# An antibody Fv against an archaeal DUF433 protein

The target is a DUF433 domain-containing protein from Archaea, and the sequence used may be one domain of it. The site combines a helical surface with neighbouring loops. All structures and binding effects described here are computed, and none is measured.

Target sequence: MVLLPGYKWLEVVPGRRGGRPTVKGTRITVDDILEALANGWSVEEVADNYRIPIEAVYEALRYALETLRKVEVVAVESTS

Starting Fv: VH: QVQLQQPGAELVKPGASVKLSCKASGYTSTDYDFHWVKQRPGHGLEWIGEIDLADGQTNYNEKIQKKATLTADKSSSTAFMQLSSLTSEDSAVYYCARVHIYSNDQVWGAGTTVTVSS VL: DILLTQSPAILSVSPGERVSFSCRASQSILELLHWYQQRTNGSPRLLIKYAKKSVSGIPSRFSGSGSGTDFTLSINSVESEDIANYYCQQTWTITYTFGSGTKLEIK

This is the structural model for those sequences.
């Protein structure tokens, strides 16, 4: 089990959910949280239903944002 | 009806260490983080760090020189902060706060005034 | 690390006036911004959590707004007991930070 540097509530455990970040002590991934929010759940509803701190939900959002900022998207133009 | 008990004052010599206590009274659980905040006279609030009462995990303010070591005793519901290698810059009021992990309810101590003087 | 800039440093108002406190973050912190009151010789007291959510036991004259980088605490009718320093705090990153504070004075 490895806590991610800079994150209080997220960890990576080899073999858990394919090595994707999960909320500490759970199998709930950052992706699961993002999907619930995208489907219209409030932060409070996600926290309550998954039995995780509200801070963990926000930390998943921060992880996603920081990860996206590290990704460079190269536009590929097709000619026809 | 929970209160956090902190000693009112500590007088210490430069170069020494001091261990500050923060004891929760009343019924408590271990679903709490204890936070420590420094306030120099005439200055604002500075977050020092936190400790999870249940498992003892700590997070420290990475922007400041590490002077603090946080510990906790869950059987007595007491958090401790040891400050080391004290200088006049460490003279301040040190507050502890207990924050519920799920509800975010907070209880604050009255603060300990640490004076570093020869 | 995230810097929180509070302005102005001092607000002077008359009793019954509306007052607003500004807090600006150096980067987006979504709504993880909380407001505290500290009276002279007192401990900090949480007033507003998550930018705009009420806290039990806090008078309804206190309200918060904003998200992202710009946040406001408002008192819609200032009372003499509101004389205090007011601090914003962010909890978006693992290292929490407080703003520099705004002192409220009553004329």
């Amino acid at each position: 089990m490895v806590l991610l540097p800079g994150y209080k509530w997220l960890e990576v455990v080899p073999g858990r959910r394919g090595g994707r970040p999960t909320v500490k002590g759970t199998r709930i991934t950052v992706d699961d949280i993002l999907e619930a929010l995208a489907n219209g759940w409030s932060v409070e509803e996600v926290a309550d239903n998954y039995r995780i701190p509200i801070e963990a939900v926000y930390e998943a959002l921060r992880y996603a944002l920081e990860t996206l900022r590290k990704v460079e998207v190269v536009a590929v133009e097709s000619t026809s | 009806q929970v209160q956090l008990q902190q000693p009112g004052a500590e007088l210490v010599k430069p170069g020494a260490s001091v261990k500050l206590s923060c004891k929760a009274s009343g019924y408590t659980s271990t679903d709490y983080d204890f936070h420590w905040v420094k306030q120099r006279p005439g200055h604002g609030l500075e977050w020092i760090g936190e400790i999870d009462l249940a498992d003892g995990q700590t997070n420290y303010n990475e922007k400041i020189q590490k002077k603090a070591t946080l510990t906790a005793d869950k059987s007595s519901s007491t958090a401790f902060m040891q400050l080391s290698s004290l200088t006049s810059e460490d003279s301040a009021v040190y507050y502890c706060a207990r924050v519920h992990i799920y509800s975010n309810d907070q209880v604050w101590g009255a603060g300990t005034t640490v004076t570093v003087s020869s | 690390d995230i810097l929180l800039t509070q302005s102005p440093a001092i607000l002077s108002v008359s009793p019954g006036e509306r007052v607003s406190f500004s807090c600006r973050a150096s980067q987006s912190i979504l709504e993880l911004l909380h407001w505290y009151q500290q009276r002279t010789n007192g401990s900090p007291r949480l007033l507003i959590k998550y930018a705009k959510k009420s806290v039990s036991g806090i008078p309804s004259r206190f309200s918060g707004s904003g998200s992202g980088t710009d946040f406001t605490l408002s008192i819609n009718s200032v009372e003499s007991e509101d004389i205090a320093n007011y601090y914003c705090q962010q909890t978006w990153t693992i290292t929490y930070t407080f703003g520099s504070g705004t002192k409220l004075e009553i004329k």

On the target, the helices contribute E44, I54, E55, Y58, L61, R62 and L65, and the loops contribute G6 to W9, K24 and R51 to P53. HC and LC denote the antibody's heavy and light chains, each numbered sequentially. Every design is compared with the parent sequence, meaning the best one so far.

## CDR-H3 and the light-chain loops

HC I101W is predicted to impair binding severely. The CDR-H3 isoleucine rests against target W9 and P53, whereas with tryptophan the complex has no reliable modelled arrangement. The large, rigid indole probably does not fit this space, and I101 stays.

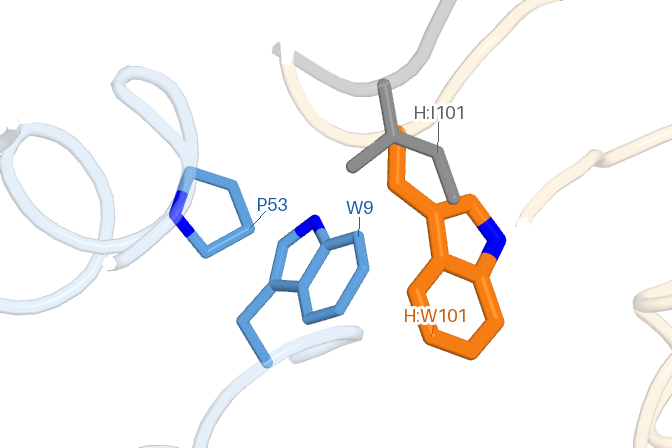
HC I101W near target W9 and P53, with the old side chain in gray, the new one in orange and target residues in blue. The close-ups each come from a single predicted structure, whose polar contacts are dashed; the discussion ignores those that don't recur across predictions.

LC I94V, in CDR-L3, performs about like the parent sequence in silico. Isoleucine lies along target G6, Y7 and K8, while the shorter valine reaches only G6. The extra reach seems to add little, and the edit is not adopted.

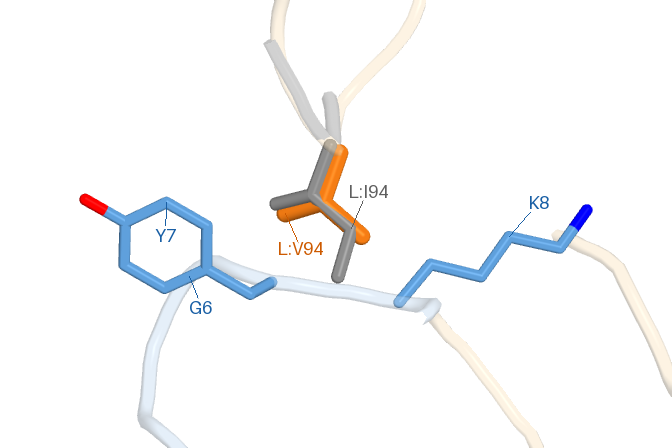
LC I94V beside target G6, Y7 and K8.

LC L32P is predicted to improve binding and enters the parent sequence. Leucine and proline both sit against target Y58, so this contact alone does not explain the gain. Proline restricts the backbone and may hold CDR-L1 in a shape that suits the helix.

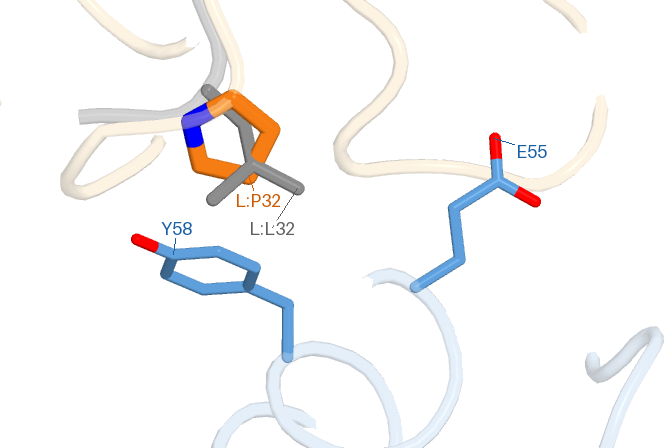
LC L32P with target E55 and Y58.

HC H100N is expected to make little difference. Neither histidine nor asparagine at this CDR-H3 position touches the target consistently, which fits the neutral result. The parent sequence keeps H100.

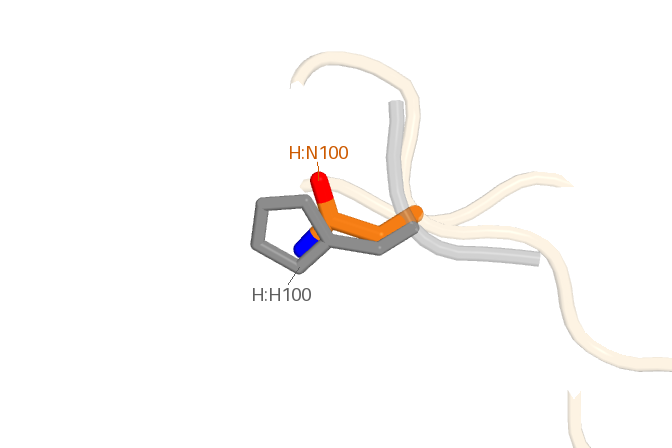
HC H100N, with no target residue close enough to be drawn.

With LC Y50E, the design is expected to be a much weaker binder. The CDR-L2 tyrosine lies against target I54 and Y58, and the glutamate variant cannot be placed with confidence. Losing the ring while adding negative charge near target E44 and E55 is a plausible cause. Y50 remains.

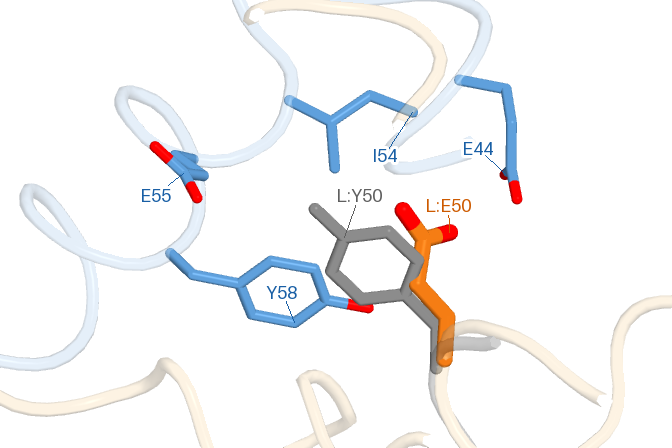
LC Y50E laid onto the earlier design's pose, with target E44, I54, E55 and Y58.

## CDR-H3 and CDR-L3

HC I101V leaves predicted binding essentially unchanged. In the current parent sequence, isoleucine contacts target W9, and valine contacts both W9 and P53. Together with the tryptophan result, this suggests a space suited to a compact, branched hydrophobic side chain. With no clear gain, I101 is retained.

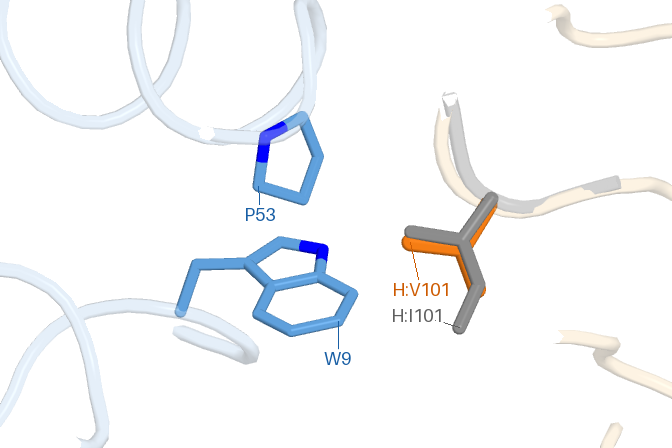
HC I101V next to target W9 and P53.

LC Y96N underperforms in silico and is set aside. The CDR-L3 tyrosine hydrogen-bonds to target E55 in the parent sequence, while asparagine makes no lasting contact. Asparagine can also donate hydrogen bonds, but it is probably too short to reach this carboxylate.

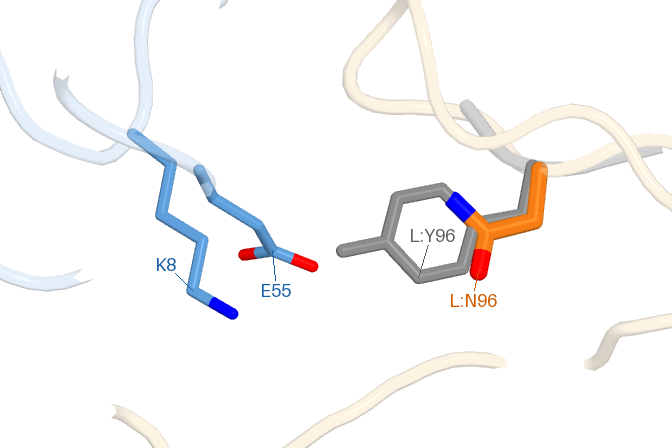
LC Y96N with target K8 and E55.

HC Y102V is expected to hurt binding. Tyrosine at this CDR-H3 position covers target I52 and P53, whereas valine only grazes P53 and I54. Aromatic rings pack well against proline, and a small branched side chain apparently cannot replace that surface. Y102 stays.

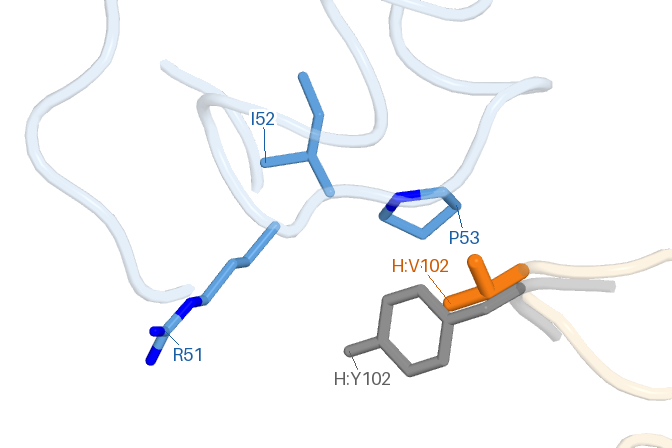
HC Y102V beside target R51, I52 and P53.

LC W92E underperforms by a wide margin in silico. In the parent sequence, this CDR-L3 tryptophan spreads across target Y58, L61, R62 and L65 and makes a backbone hydrogen bond with R62. Glutamate yields no trustworthy model of the complex. Although it could in principle pair with R62, it is likely a poor cover for the surrounding nonpolar surface, and the edit is dropped.

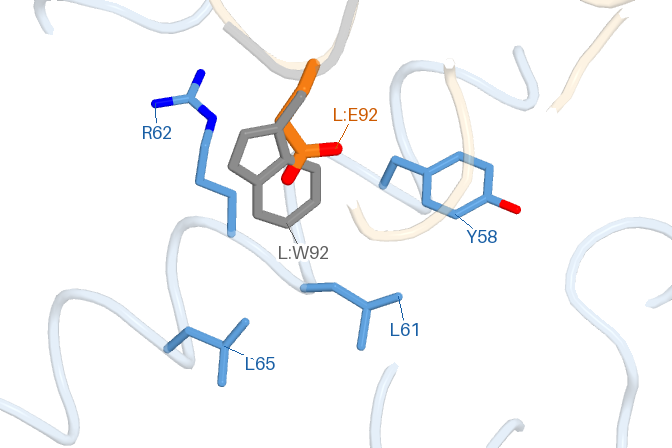
LC W92E laid onto the earlier design's pose, with target Y58, L61, R62 and L65.

HC Y102W is predicted to impair binding, so tyrosine is kept. Tryptophan preserves the packing on target I52 and P53 and extends it to R51, which leaves the decline unexplained by contacts. Since a smaller and a larger residue both fall short, the shape of tyrosine or its hydroxyl may matter more than contact area.

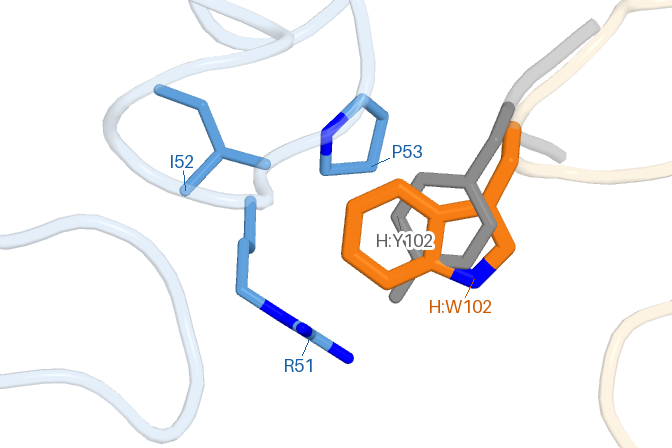
HC Y102W against target R51, I52 and P53.

## The heavy-chain loops

HC Q57R, in CDR-H2, outperforms the parent sequence in silico and is carried forward. Glutamine, which hydrogen-bonds to target K24 in the starting model, by now only brushes target L3 and K24. Arginine settles against target L3. Its long aliphatic stem may provide useful packing, and there is no salt bridge to credit.

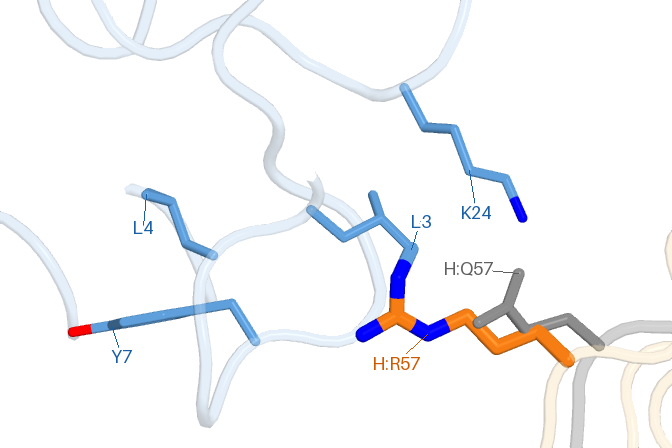
HC Q57R with target L3, L4, Y7 and K24.

HC N104L is expected to give a weaker binder and is not kept. Neither residue has a persistent contact with the target, so the contacts offer no explanation. Asparagine may support the conformation of CDR-H3 in a way that leucine cannot.

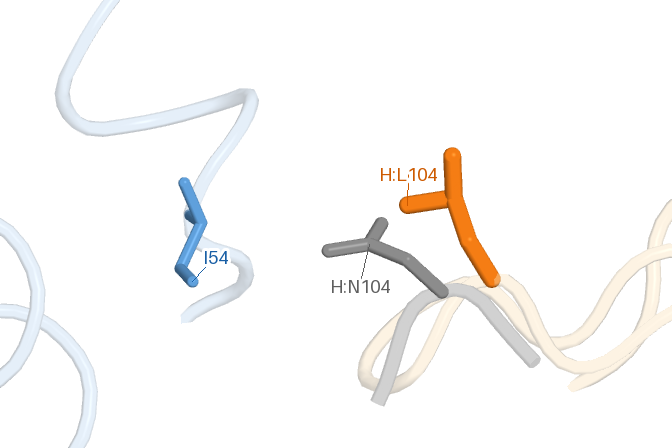
HC N104L near target I54.

HC Y102Q also underperforms in silico. Glutamine trades the ring's packing on target I52 and P53 for a hydrogen bond to the I52 backbone. Elsewhere, HC R57 gains a hydrogen bond to the backbone of target K8, and LC I94 loses its packing on K8. The new polar contacts apparently do not make up for the lost packing, and Y102 again stays.

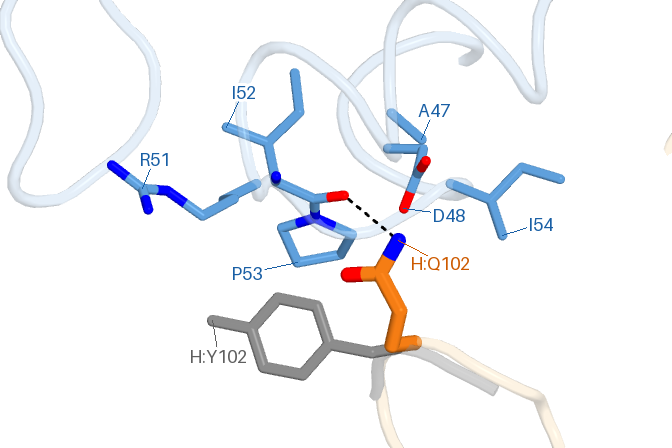
HC Y102Q with target A47, D48 and R51 to I54.

HC D52L is expected to help binding and joins the parent sequence. The CDR-H2 aspartate forms a salt bridge with target K24, while leucine packs against target K8. HC R57 also gains a hydrogen bond to the K8 backbone and packing on K24. HC D33, E50 and D55 already supply negative charge to these lysines, so a nonpolar neighbour for the K8 stem may be worth more than another carboxylate.

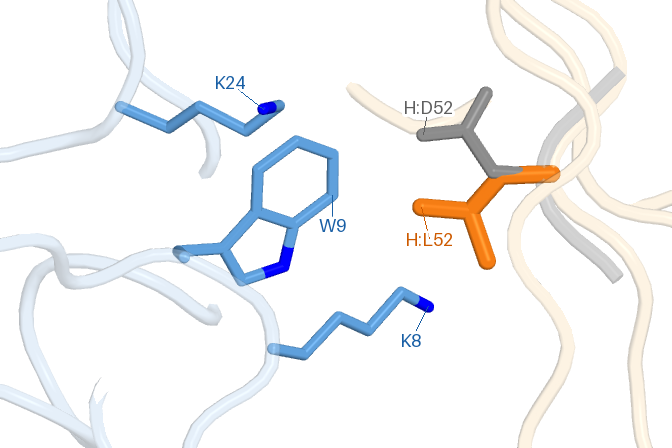
HC D52L among target K8, W9 and K24.

## The light-chain loops and CDR-H2

LC Y50S is predicted to impair binding and is discarded. Serine loses the tyrosine's packing on target I54 and Y58 and makes no steady contact of its own. Because an uncharged replacement also does worse, the ring itself appears to matter. The larger penalty with glutamate may reflect its charge.

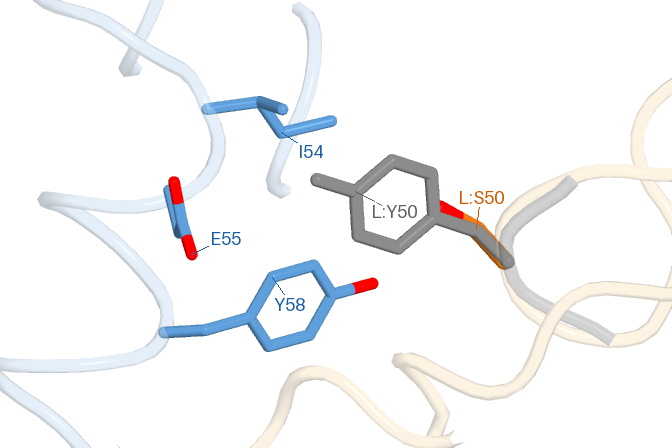
LC Y50S with target I54, E55 and Y58.

For LC I94E, the prediction is weaker binding, and isoleucine remains. Glutamate touches target G6 and hydrogen-bonds to its backbone but gives up the packing on Y7 and K8. Valine loses those same contacts with no evident cost, so the likelier problem is a charged group in a position that prefers a nonpolar one.

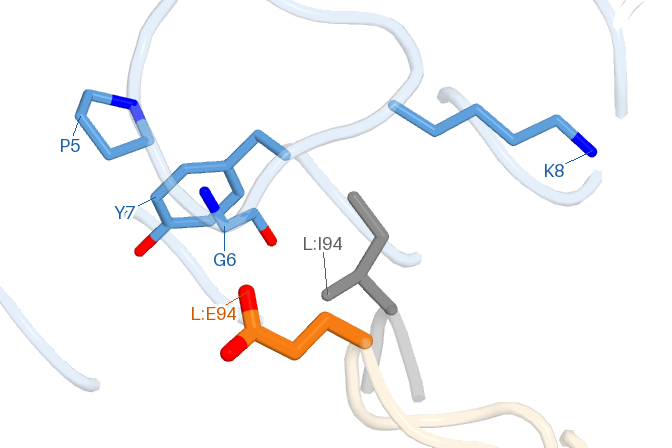
LC I94E along target P5, G6, Y7 and K8.

LC W92V is expected to hurt binding greatly. Valine keeps the backbone hydrogen bond and packing with target R62 but no longer reaches Y58, L61 or L65. Alongside the glutamate result, this suggests that the breadth of the indole is what counts, and that a small hydrophobic residue cannot substitute. W92 is retained.

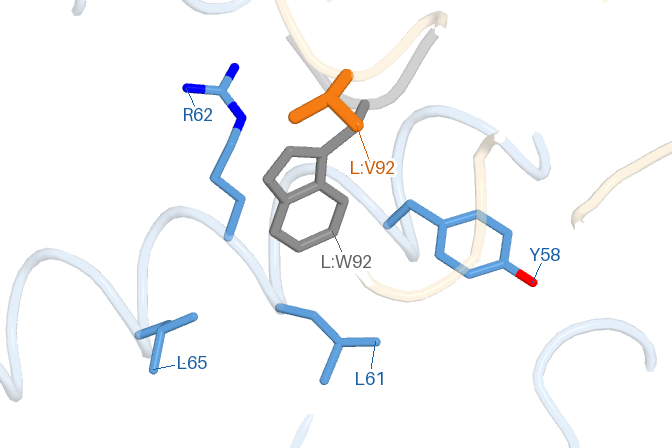
LC W92V facing target Y58, L61, R62 and L65.

HC R57I is roughly level with the parent sequence in silico, and arginine stays. Arginine hydrogen-bonds to the backbone of target K8 and packs on K24, at the price of placing two positive charges close together. Isoleucine makes only glancing contact with K24. Lost contacts and relieved repulsion may cancel, and the result suggests that the K8 hydrogen bond is not essential.

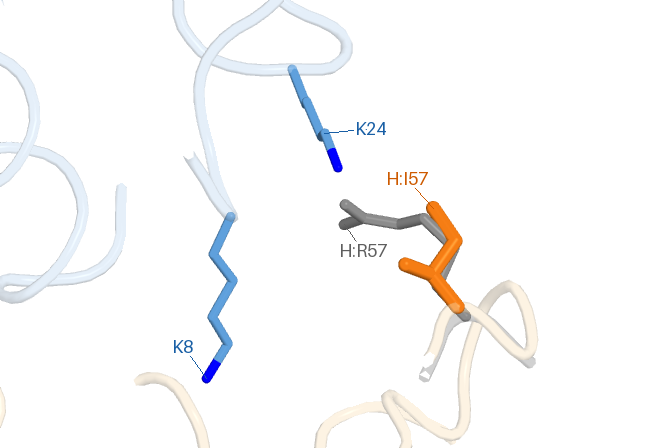
HC R57I near target K8 and K24.

## The whole interface

The best design carries LC L32P, HC Q57R and HC D52L. It is expected to be a much stronger binder than the starting Fv, and its interface is modelled with confidence.

Final Fv: VH: QVQLQQPGAELVKPGASVKLSCKASGYTSTDYDFHWVKQRPGHGLEWIGEILLADGRTNYNEKIQKKATLTADKSSSTAFMQLSSLTSEDSAVYYCARVHIYSNDQVWGAGTTVTVSS VL: DILLTQSPAILSVSPGERVSFSCRASQSILEPLHWYQQRTNGSPRLLIKYAKKSVSGIPSRFSGSGSGTDFTLSINSVESEDIANYYCQQTWTITYTFGSGTKLEIK

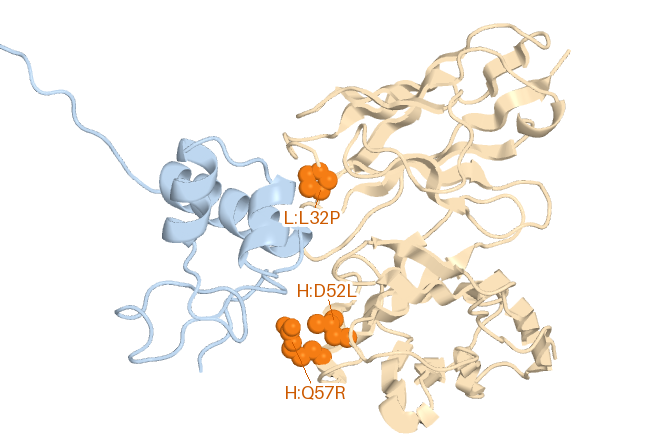
The final complex, with the target in pale blue, the binder in pale orange and the side chains that differ from the start as orange spheres.

## What this target asks of a binder

On the helical surface, the predictions favor aromatic side chains: tryptophan at LC 92 across target Y58, L61, R62 and L65, tyrosine at LC 50 on I54 and Y58, and tyrosine at LC 96 to reach E55. Proline is preferred to leucine at LC 32. The model also places LC L30 on target L61, LC E31 on Y58 and LC K53 in a salt bridge with E44, though no edit tests these.

At the loops, the predictions favor tyrosine at HC 102 over target I52 and P53, and isoleucine or valine at both HC 101 and LC 94. Around target K8 and K24, they favor leucine at HC 52 amid the untested salt bridges of HC D33, E50 and D55. Arginine at HC 57 is preferred to glutamine, and isoleucine does about as well once L52 is present.

The predictions argue most strongly against shrinking LC W92, placing glutamate at LC 50 or 92, and putting tryptophan at HC 101. They also disfavor glutamate at LC 94, the tested replacements of the interface tyrosines, and leucine at HC 104, even though that position has no steady target contact.